The target is an ArsR family transcriptional regulator from Streptomyces, possibly just one domain of it. Its binding site is mostly helical, with a hydrophobic patch bordered by arginines.

Target sequence: MTTLRDRRVYRHAVLRCLYGAMERNRPEVSGTALREQLGLPDDDLGAACTYLVDEGLIMVDWTSHGTPATASLTHEGIRVMEGEEESDEAGPQG

Starting nanobody: QVQLVETGGGLVQPGGSLRLSCTASGFTEPVLFLNWVRQAPGKGLEWLSGINVIVGKLYYVDSVKGRFTISRDNAKNTLYLQMNSLQPDDTAVYFCARSYVLLPEYPEEMDYWGQGTQVTVSS

Modelled complex:
Amino acid sequence: MTTLRDRRVYRHAVLRCLYGAMERNRPEVSGTALREQLGLPDDDLGAACTYLVDEGLIMVDWTSHGTPATASLTHEGIRVMEGEEESDEAGPQG
Amino acid sequence: QVQLVETGGGLVQPGGSLRLSCTASGFTEPVLFLNWVRQAPGKGLEWLSGINVIVGKLYYVDSVKGRFTISRDNAKNTLYLQMNSLQPDDTAVYFCARSYVLLPEYPEEMDYWGQGTQVTVSS
Repeated sequence: MTTLRDRRVYRHAVLRCLYGAMERNRPEVSGTALREQLGLPDDDLGAACTYLVDEGLIMVDWTSHGTPATASLTHEGIRVMEGEEESDEAGPQG
Repeated sequence: QVQLVETGGGLVQPGGSLRLSCTASGFTEPVLFLNWVRQAPGKGLEWLSGINVIVGKLYYVDSVKGRFTISRDNAKNTLYLQMNSLQPDDTAVYFCARSYVLLPEYPEEMDYWGQGTQVTVSS
């Protein structure tokens, strides 16, 4: 069962997965890696990725089953995630 | 304002058991994975176990399967690691950690860390 709160968690997890991969110089992440790193059911992963594509935050090559074959952050997705990281690290001690 | 606090560490004889606890506070949104990671003296971080908080799937590194059990109590916002059949090689600082993704090969990339609790297995 998937709640609206769960769907928000899933979407954020996808973004974090892609951002972390980009920081490791792997800007395109396979669907296999997404499934392994997120542990989501395929329908939930597909729905999260669809939402993020619709928001313009990721690009996805889709399988015939509606799951991602590959995914990557768009420039807008990168900007959003950089903003989130700065908020998490923000402090006068920097 | 988010905090993870580990308890339950200590000195135990080989073959003994300990249960570690980790209490979380200040999290306004759930983070998808809860993890246990350890660091033995003079060694790097080693991911041990994780749990997906939505679907409940459990993950273990092979070296601790059958000896360690991860679990949680959502009502108390507490993560546990039951450790049985402890050996001197299990001596380490044990951390609970939260992450948005499961990254056993990159334990240093956990998104939130506790302070750690010392486990010492010695005669």

The nanobody's three binding loops, CDR1 to CDR3, cover target Val9, Cys17 and Leu38 and form salt bridges with Arg8 and Arg24. Numbering is sequential along each chain, and mutations are always in the nanobody. Every structure and change in binding here comes from computation, not experiment. The starting design begins as the current lead.

## Mutant 1

Leucine 32 to asparagine alters a contact with target Val9 and Leu38, and tyrosine 100 to serine one with His12 and Arg16. The pair is predicted to diminish binding sharply. No reliable pose emerges, but smaller polar side chains probably cover this surface poorly.

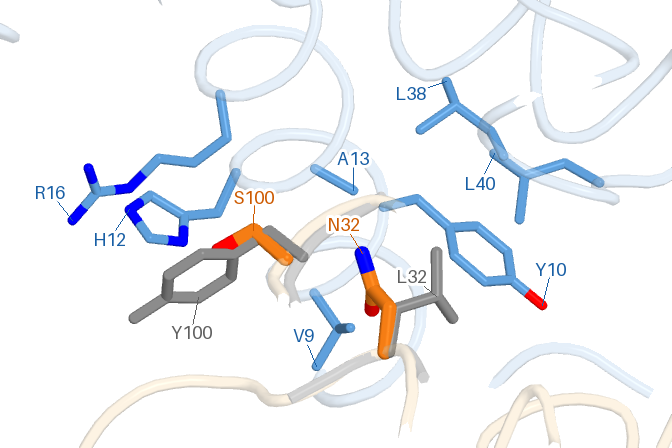
Mutations to Asn32 and Ser100, overlaid near target Val9 and Arg16, with old side chains gray, new ones orange and target residues blue. In every panel, a dashed line is a polar contact in that particular model; only those that persist from model to model count as bonds in the text.

## Mutant 2

Proline 30 to serine, phenylalanine 33 to serine and tyrosine 106 to tryptophan replace rings touching target Val9, Gln37/Leu38 and Arg24, respectively. Together they are predicted to diminish binding greatly. The new contacts are uncertain, though CDR1 plausibly loses hydrophobic packing.

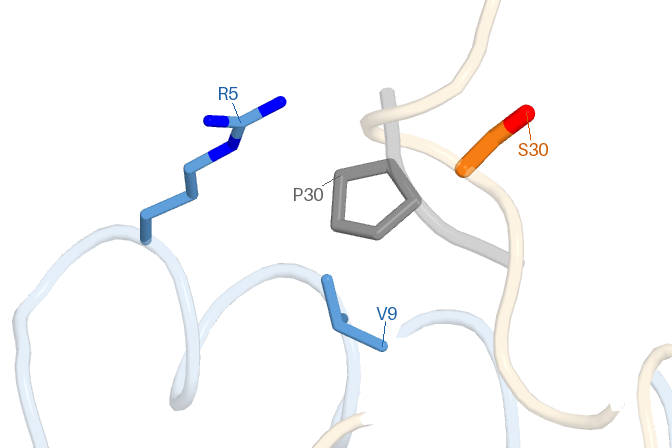
Proline 30 to serine, overlaid near target Arg5 and Val9.

## Mutant 3

Leucine 32 to glutamate and valine 101 to alanine change two neighbors of target Leu38, which also touch Val9 and Cys17, respectively. This is predicted to diminish binding. Burying a charge while trimming nearby packing may be costly.

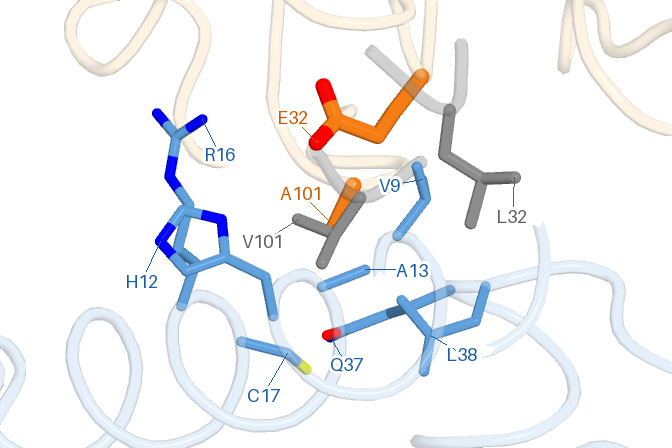
Mutations to Glu32 and Ala101, with target Val9, Cys17 and Leu38.

## Mutant 4

Tyrosine 59 to phenylalanine changes a residue grazing target Gly39, and tyrosine 100 to arginine one against His12 and Arg16. Leucine 102 to phenylalanine and leucine 103 to methionine alter contacts with Gln37. Predicted binding is severely diminished, perhaps partly because the new arginine repels target Arg16.

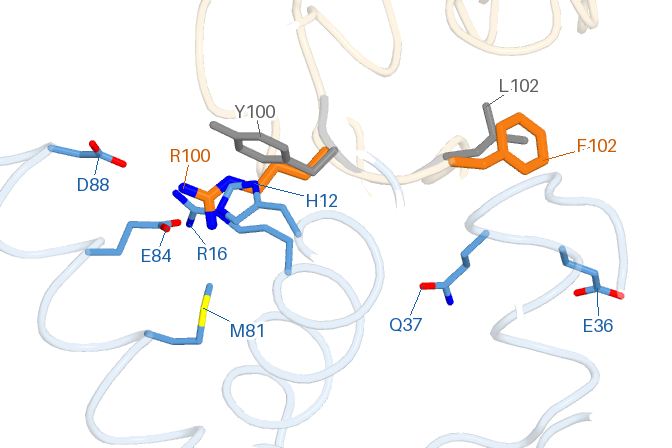
Mutations to Arg100 and Phe102, overlaid near target Arg16 and Gln37.

## Mutant 5

Leucine 102 to glutamine changes a residue that rests on target Gln37 and hydrogen-bonds to it backbone to backbone. Glutamate 109 to tryptophan replaces the salt-bridge partner of target Arg24. The prediction is greatly diminished binding. Glutamine could keep the backbone bond, but tryptophan cannot supply the charge.

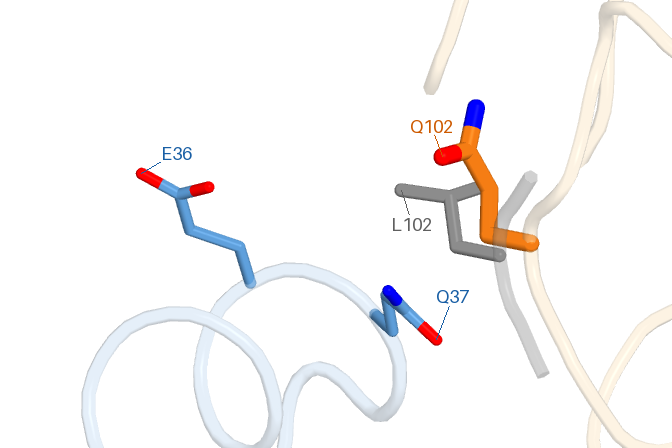
Leucine 102 to glutamine, with target Glu36 and Gln37.

## Mutant 6

Phenylalanine 33 to arginine, leucine 102 to asparagine and leucine 103 to histidine replace residues packed against target Gln37. Asparagine 52 to aspartate changes one hydrogen-bonded to the target's Leu38 backbone. These are predicted to diminish binding steeply, possibly by stripping away hydrophobic cover.

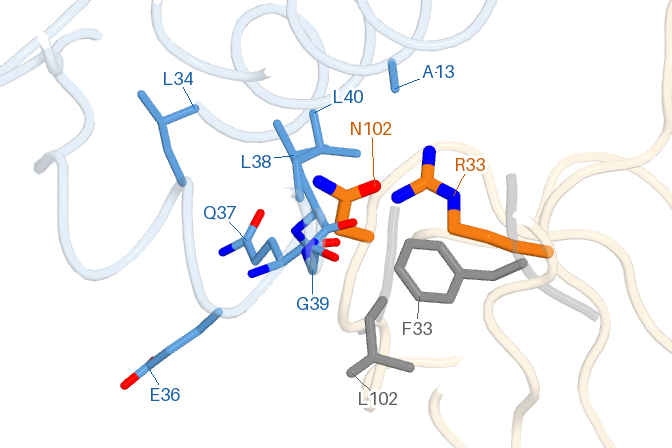
Mutations to Arg33 and Asn102, overlaid near target Gln37 and Leu38.

## Mutant 7

Isoleucine 54 to tyrosine alters a contact with target Asp6 and Tyr10. Tyrosine 100 to aspartate and valine 101 to serine change neighbors of target Arg16 and Cys17. Modelled binding diminishes sharply, suggesting that a complementary charge may not make up for lost packing.

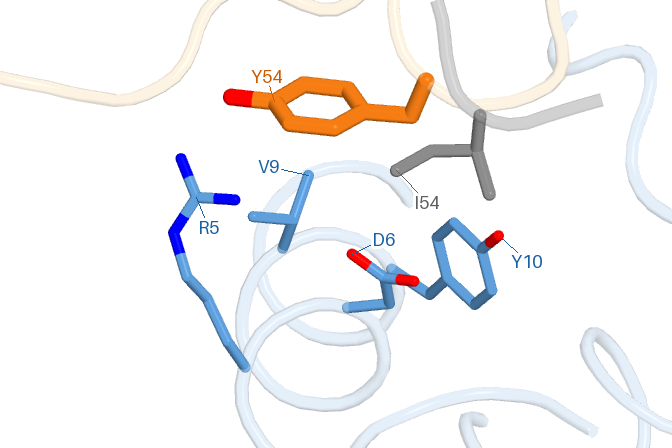
Isoleucine 54 to tyrosine, with target Asp6 and Tyr10.

## Mutant 8

Proline 30 to leucine and leucine 32 to phenylalanine enlarge residues touching target Val9. Leucine 102 to histidine changes a Gln37 contact, and threonine 28 to tyrosine a position without a steady partner. The set is predicted to diminish binding greatly, perhaps through crowding at CDR1.

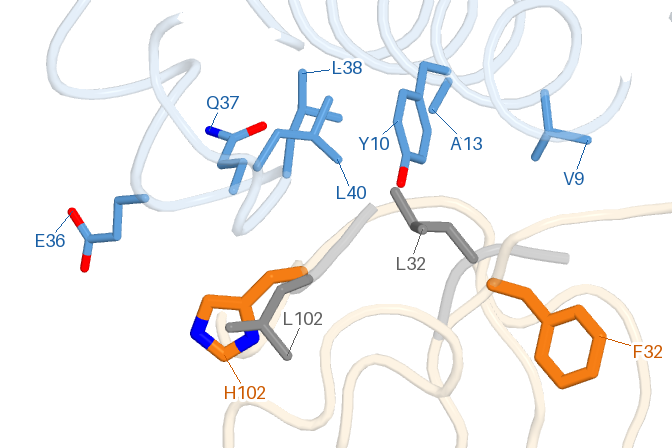
Mutations to Phe32 and His102, with target Val9 and Gln37.

## Mutant 9

Leucine 32 to lysine and asparagine 52 to threonine change partners of target Leu38. Glutamate 109 to tyrosine and aspartate 111 to tyrosine replace acids that pair with target Arg24 and brush Arg16, respectively. Predicted binding is heavily diminished. A more positive surface probably suits these arginines poorly.

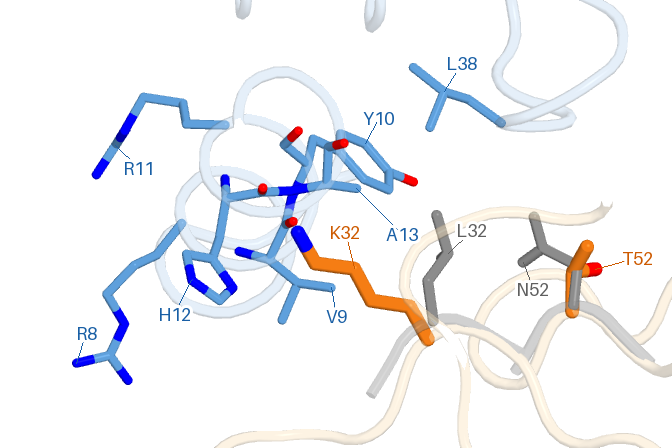
Mutations to Lys32 and Thr52, overlaid near target Val9 and Leu38.

## Mutant 10

Proline 30 to glycine, isoleucine 54 to tryptophan and tyrosine 100 to histidine alter contacts with target Val9, Asp6/Tyr10 and His12/Arg16, respectively. They are predicted to diminish binding. Without a dependable pose the cause is unclear, although glycine may loosen CDR1.

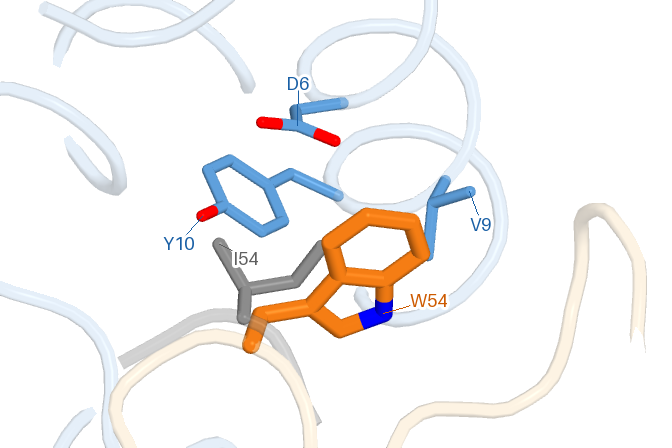
Isoleucine 54 to tryptophan, with target Asp6, Val9 and Tyr10.

## Mutant 11

Proline 30 to aspartate, tyrosine 100 to leucine and valine 101 to threonine alter contacts with target Val9, His12/Arg16 and Cys17/Leu38, respectively. The trio is predicted to boost binding greatly and becomes the current lead.

All three keep those partners. Asp30 adds a salt bridge to target Arg8, plus packing and a hydrogen bond with His12. Leu100 reaches target Ala13, and Thr101 reaches Arg16. Gaining polar bonds while preserving packing probably helps, though no single mutation can take the credit.

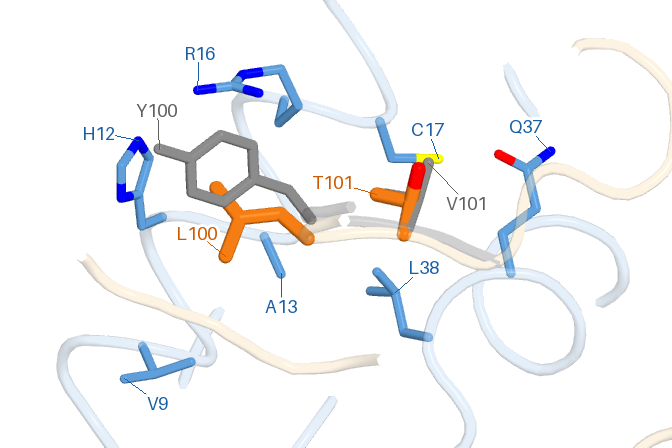
Mutations to Leu100 and Thr101, with target Ala13, Arg16 and Cys17.

## Mutant 12

Leucine 32 to tryptophan and phenylalanine 33 to tyrosine enlarge neighbors of target Leu38. Tyrosine 59 to serine changes a glancing Gly39 contact, and aspartate 111 to glutamate an acid now paired with target Arg16. This is predicted to diminish binding sharply. Tryptophan may be too bulky for the patch.

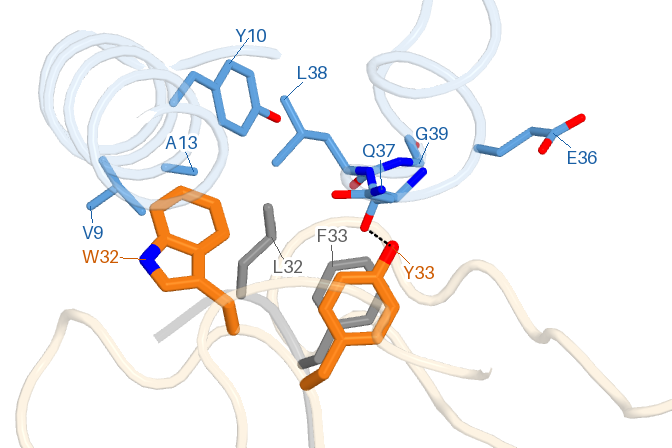
Mutations to Trp32 and Tyr33, with target Val9 and Leu38.

## Mutant 13

Asparagine 52 to isoleucine replaces a residue hydrogen-bonded to the target backbone at Leu38 and Gly39. Leucine 100 to threonine shortens one against His12, Ala13 and Arg16. Computed binding diminishes greatly, likely because isoleucine's side chain cannot hydrogen-bond and threonine covers less helix.

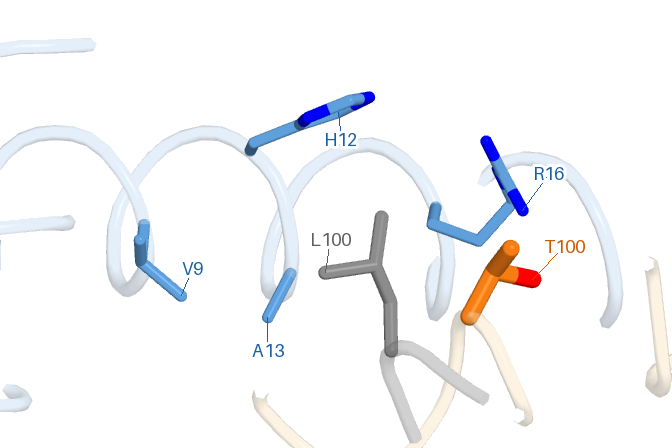
Leucine 100 to threonine, overlaid near target His12, Ala13 and Arg16.

## Mutant 14

Glutamate 29 to aspartate shortens a residue skimming target Arg5, while leucine 34 to serine changes one with no lasting contact. The pair is predicted to boost binding and joins the current lead. Neither new residue steadily touches the target. Elsewhere, Thr101 gains packing with target Ala13 and Asp30 loses packing with His12, which does not clearly explain the gain.

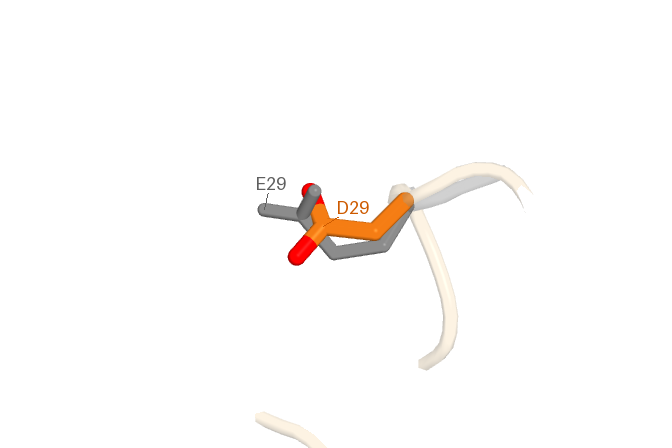
Glutamate 29 to aspartate, with no target residue close enough to draw.

## Mutant 15

Asparagine 52 to threonine changes the link to the target's Leu38 and Gly39 backbone, and tyrosine 106 to arginine a contact with Arg24. Sharply diminished binding is predicted. Threonine may not reach that backbone, and the two arginines may repel.

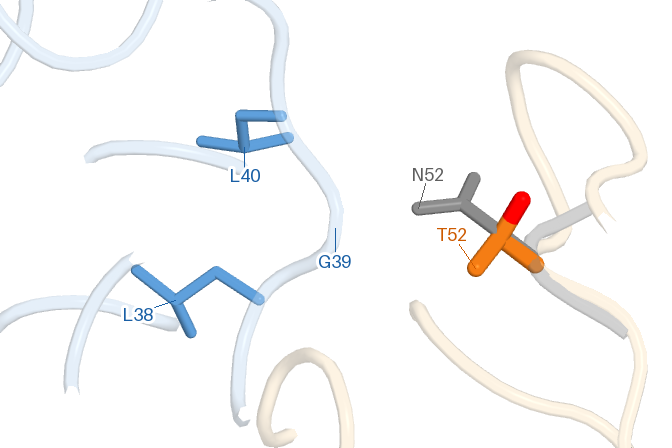
Asparagine 52 to threonine, overlaid near target Leu38 and Gly39.

## Mutant 16

Phenylalanine 33 to serine and asparagine 52 to glycine shrink partners of target Leu38. Leucine 100 to tyrosine restores the ring beside His12 and Arg16, and glutamate 109 to aspartate shortens the acid paired with Arg24. They are predicted to diminish binding severely, plausibly by weakening several anchors at once.

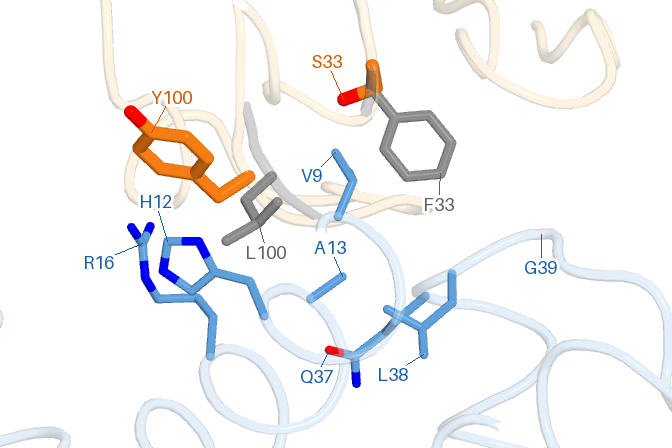
Mutations to Tyr100 and Ser33, overlaid near target Arg16 and Leu38.

## Mutant 17

Leucine 58 to isoleucine, proline 104 to lysine and methionine 110 to alanine change residues without steady target contacts. Aspartate 111 to glutamate lengthens the partner of target Arg16. The combination is predicted to boost binding and becomes the current lead.

Glu111 keeps the salt bridge, while the other three still make no steady contact. Framework residues Phe95 and Trp113 now meet target Pro92 and Gly91, and Asp30 regains its His12 packing, although Asn52 loses target Gly39 and Thr101 loses Ala13. CDR3 may have shifted, giving the target's tail access to the framework.

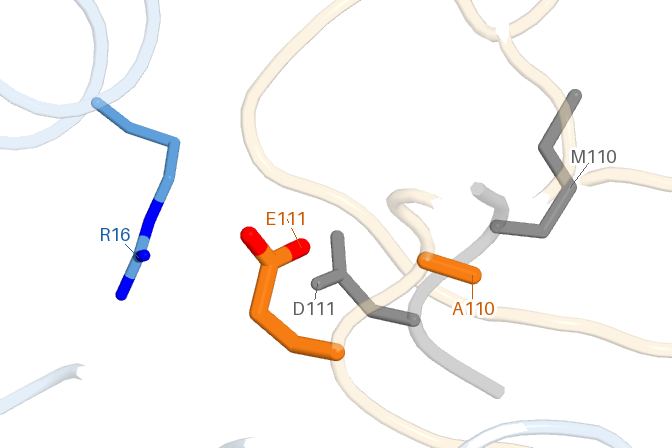
Mutations to Glu111 and Ala110, with target Arg16.

## Mutant 18

Valine 31 to methionine changes a residue grazing target Val9, and leucine 100 to asparagine one resting on His12, Ala13 and Arg16. Predicted binding diminishes greatly. The nanobody docks differently, with Met31 only brushing target Arg16, and Asn100 skimming Arg16, Cys17 and Gln37. Losing a hydrophobic anchor could explain the move.

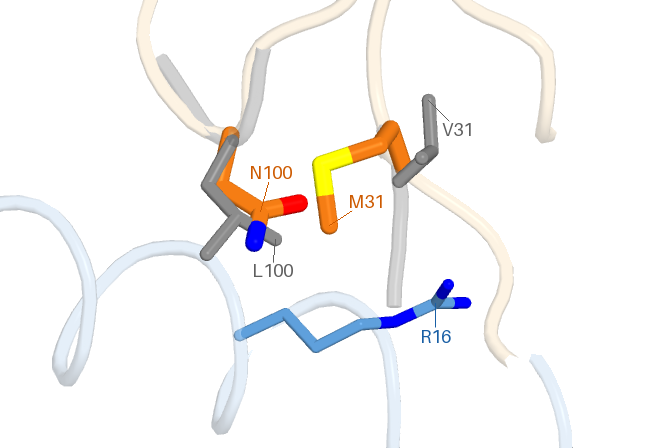
Mutations to Asn100 and Met31 near target Arg16, with the earlier nanobody laid onto the new pose.

## Mutant 19

Phenylalanine 33 to tryptophan and isoleucine 54 to tyrosine enlarge residues against target Leu38 and Asp6/Val9/Tyr10, respectively. Valine 55 to methionine extends one lightly touching Tyr10, Gly39 and Pro41. This is predicted to diminish binding.

Trp33 hydrogen-bonds to the target's Gln37 backbone and Tyr54 to Asp44, while Met55 meets Pro41 and Asp29 pairs with Arg5. But the nanobody's Asp30 loses its Arg8 salt bridge, Val9 packing and His12 hydrogen bond, apparently outweighing those gains.

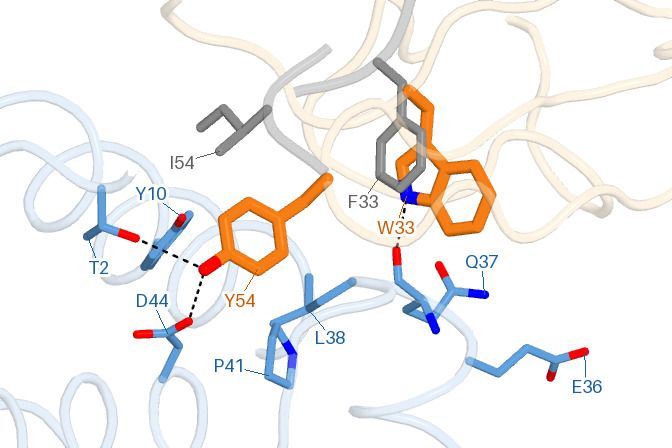
Mutations to Tyr54 and Trp33, with target Tyr10, Gln37 and Asp44.

## What the target wants

Mutant 17, which also carries the mutations of mutants 11 and 14, is the best design overall, with predicted binding far above the start.

Final sequence: QVQLVETGGGLVQPGGSLRLSCTASGFTDDVLFSNWVRQAPGKGLEWLSGINVIVGKIYYVDSVKGRFTISRDNAKNTLYLQMNSLQPDDTAVYFCARSLTLLKEYPEEAEYWGQGTQVTVSS

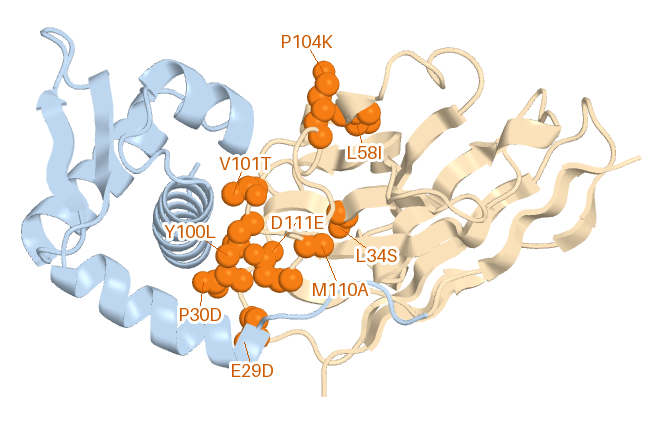
The final complex, with the target pale blue, the nanobody pale orange and side chains that differ from the start as orange spheres.

The predictions favor a center of medium-sized hydrophobic side chains: nanobody Leu32 and Ile54 over target Val9 and Tyr10, and Leu100 along His12, Ala13 and Arg16. Around target Gln37 and Leu38, they favor packing from Phe33 and compact Thr101, with Asn52 and Leu102 hydrogen-bonding to the target backbone.

At the rim they favor acids, pairing nanobody Asp30, Glu111 and Glu109 with target Arg8, Arg16 and Arg24. Aromatic Tyr106 supports the Arg24 contact, while Phe95 and Trp113 meet the target's tail.

Because the mutations come in groups, individual preferences remain inferences. Still, the predictions argue against charged or small polar residues at nanobody positions 32 and 100, large rings at 32 and 54, replacing Asn52, and adding contacts at the expense of those made by Asp30.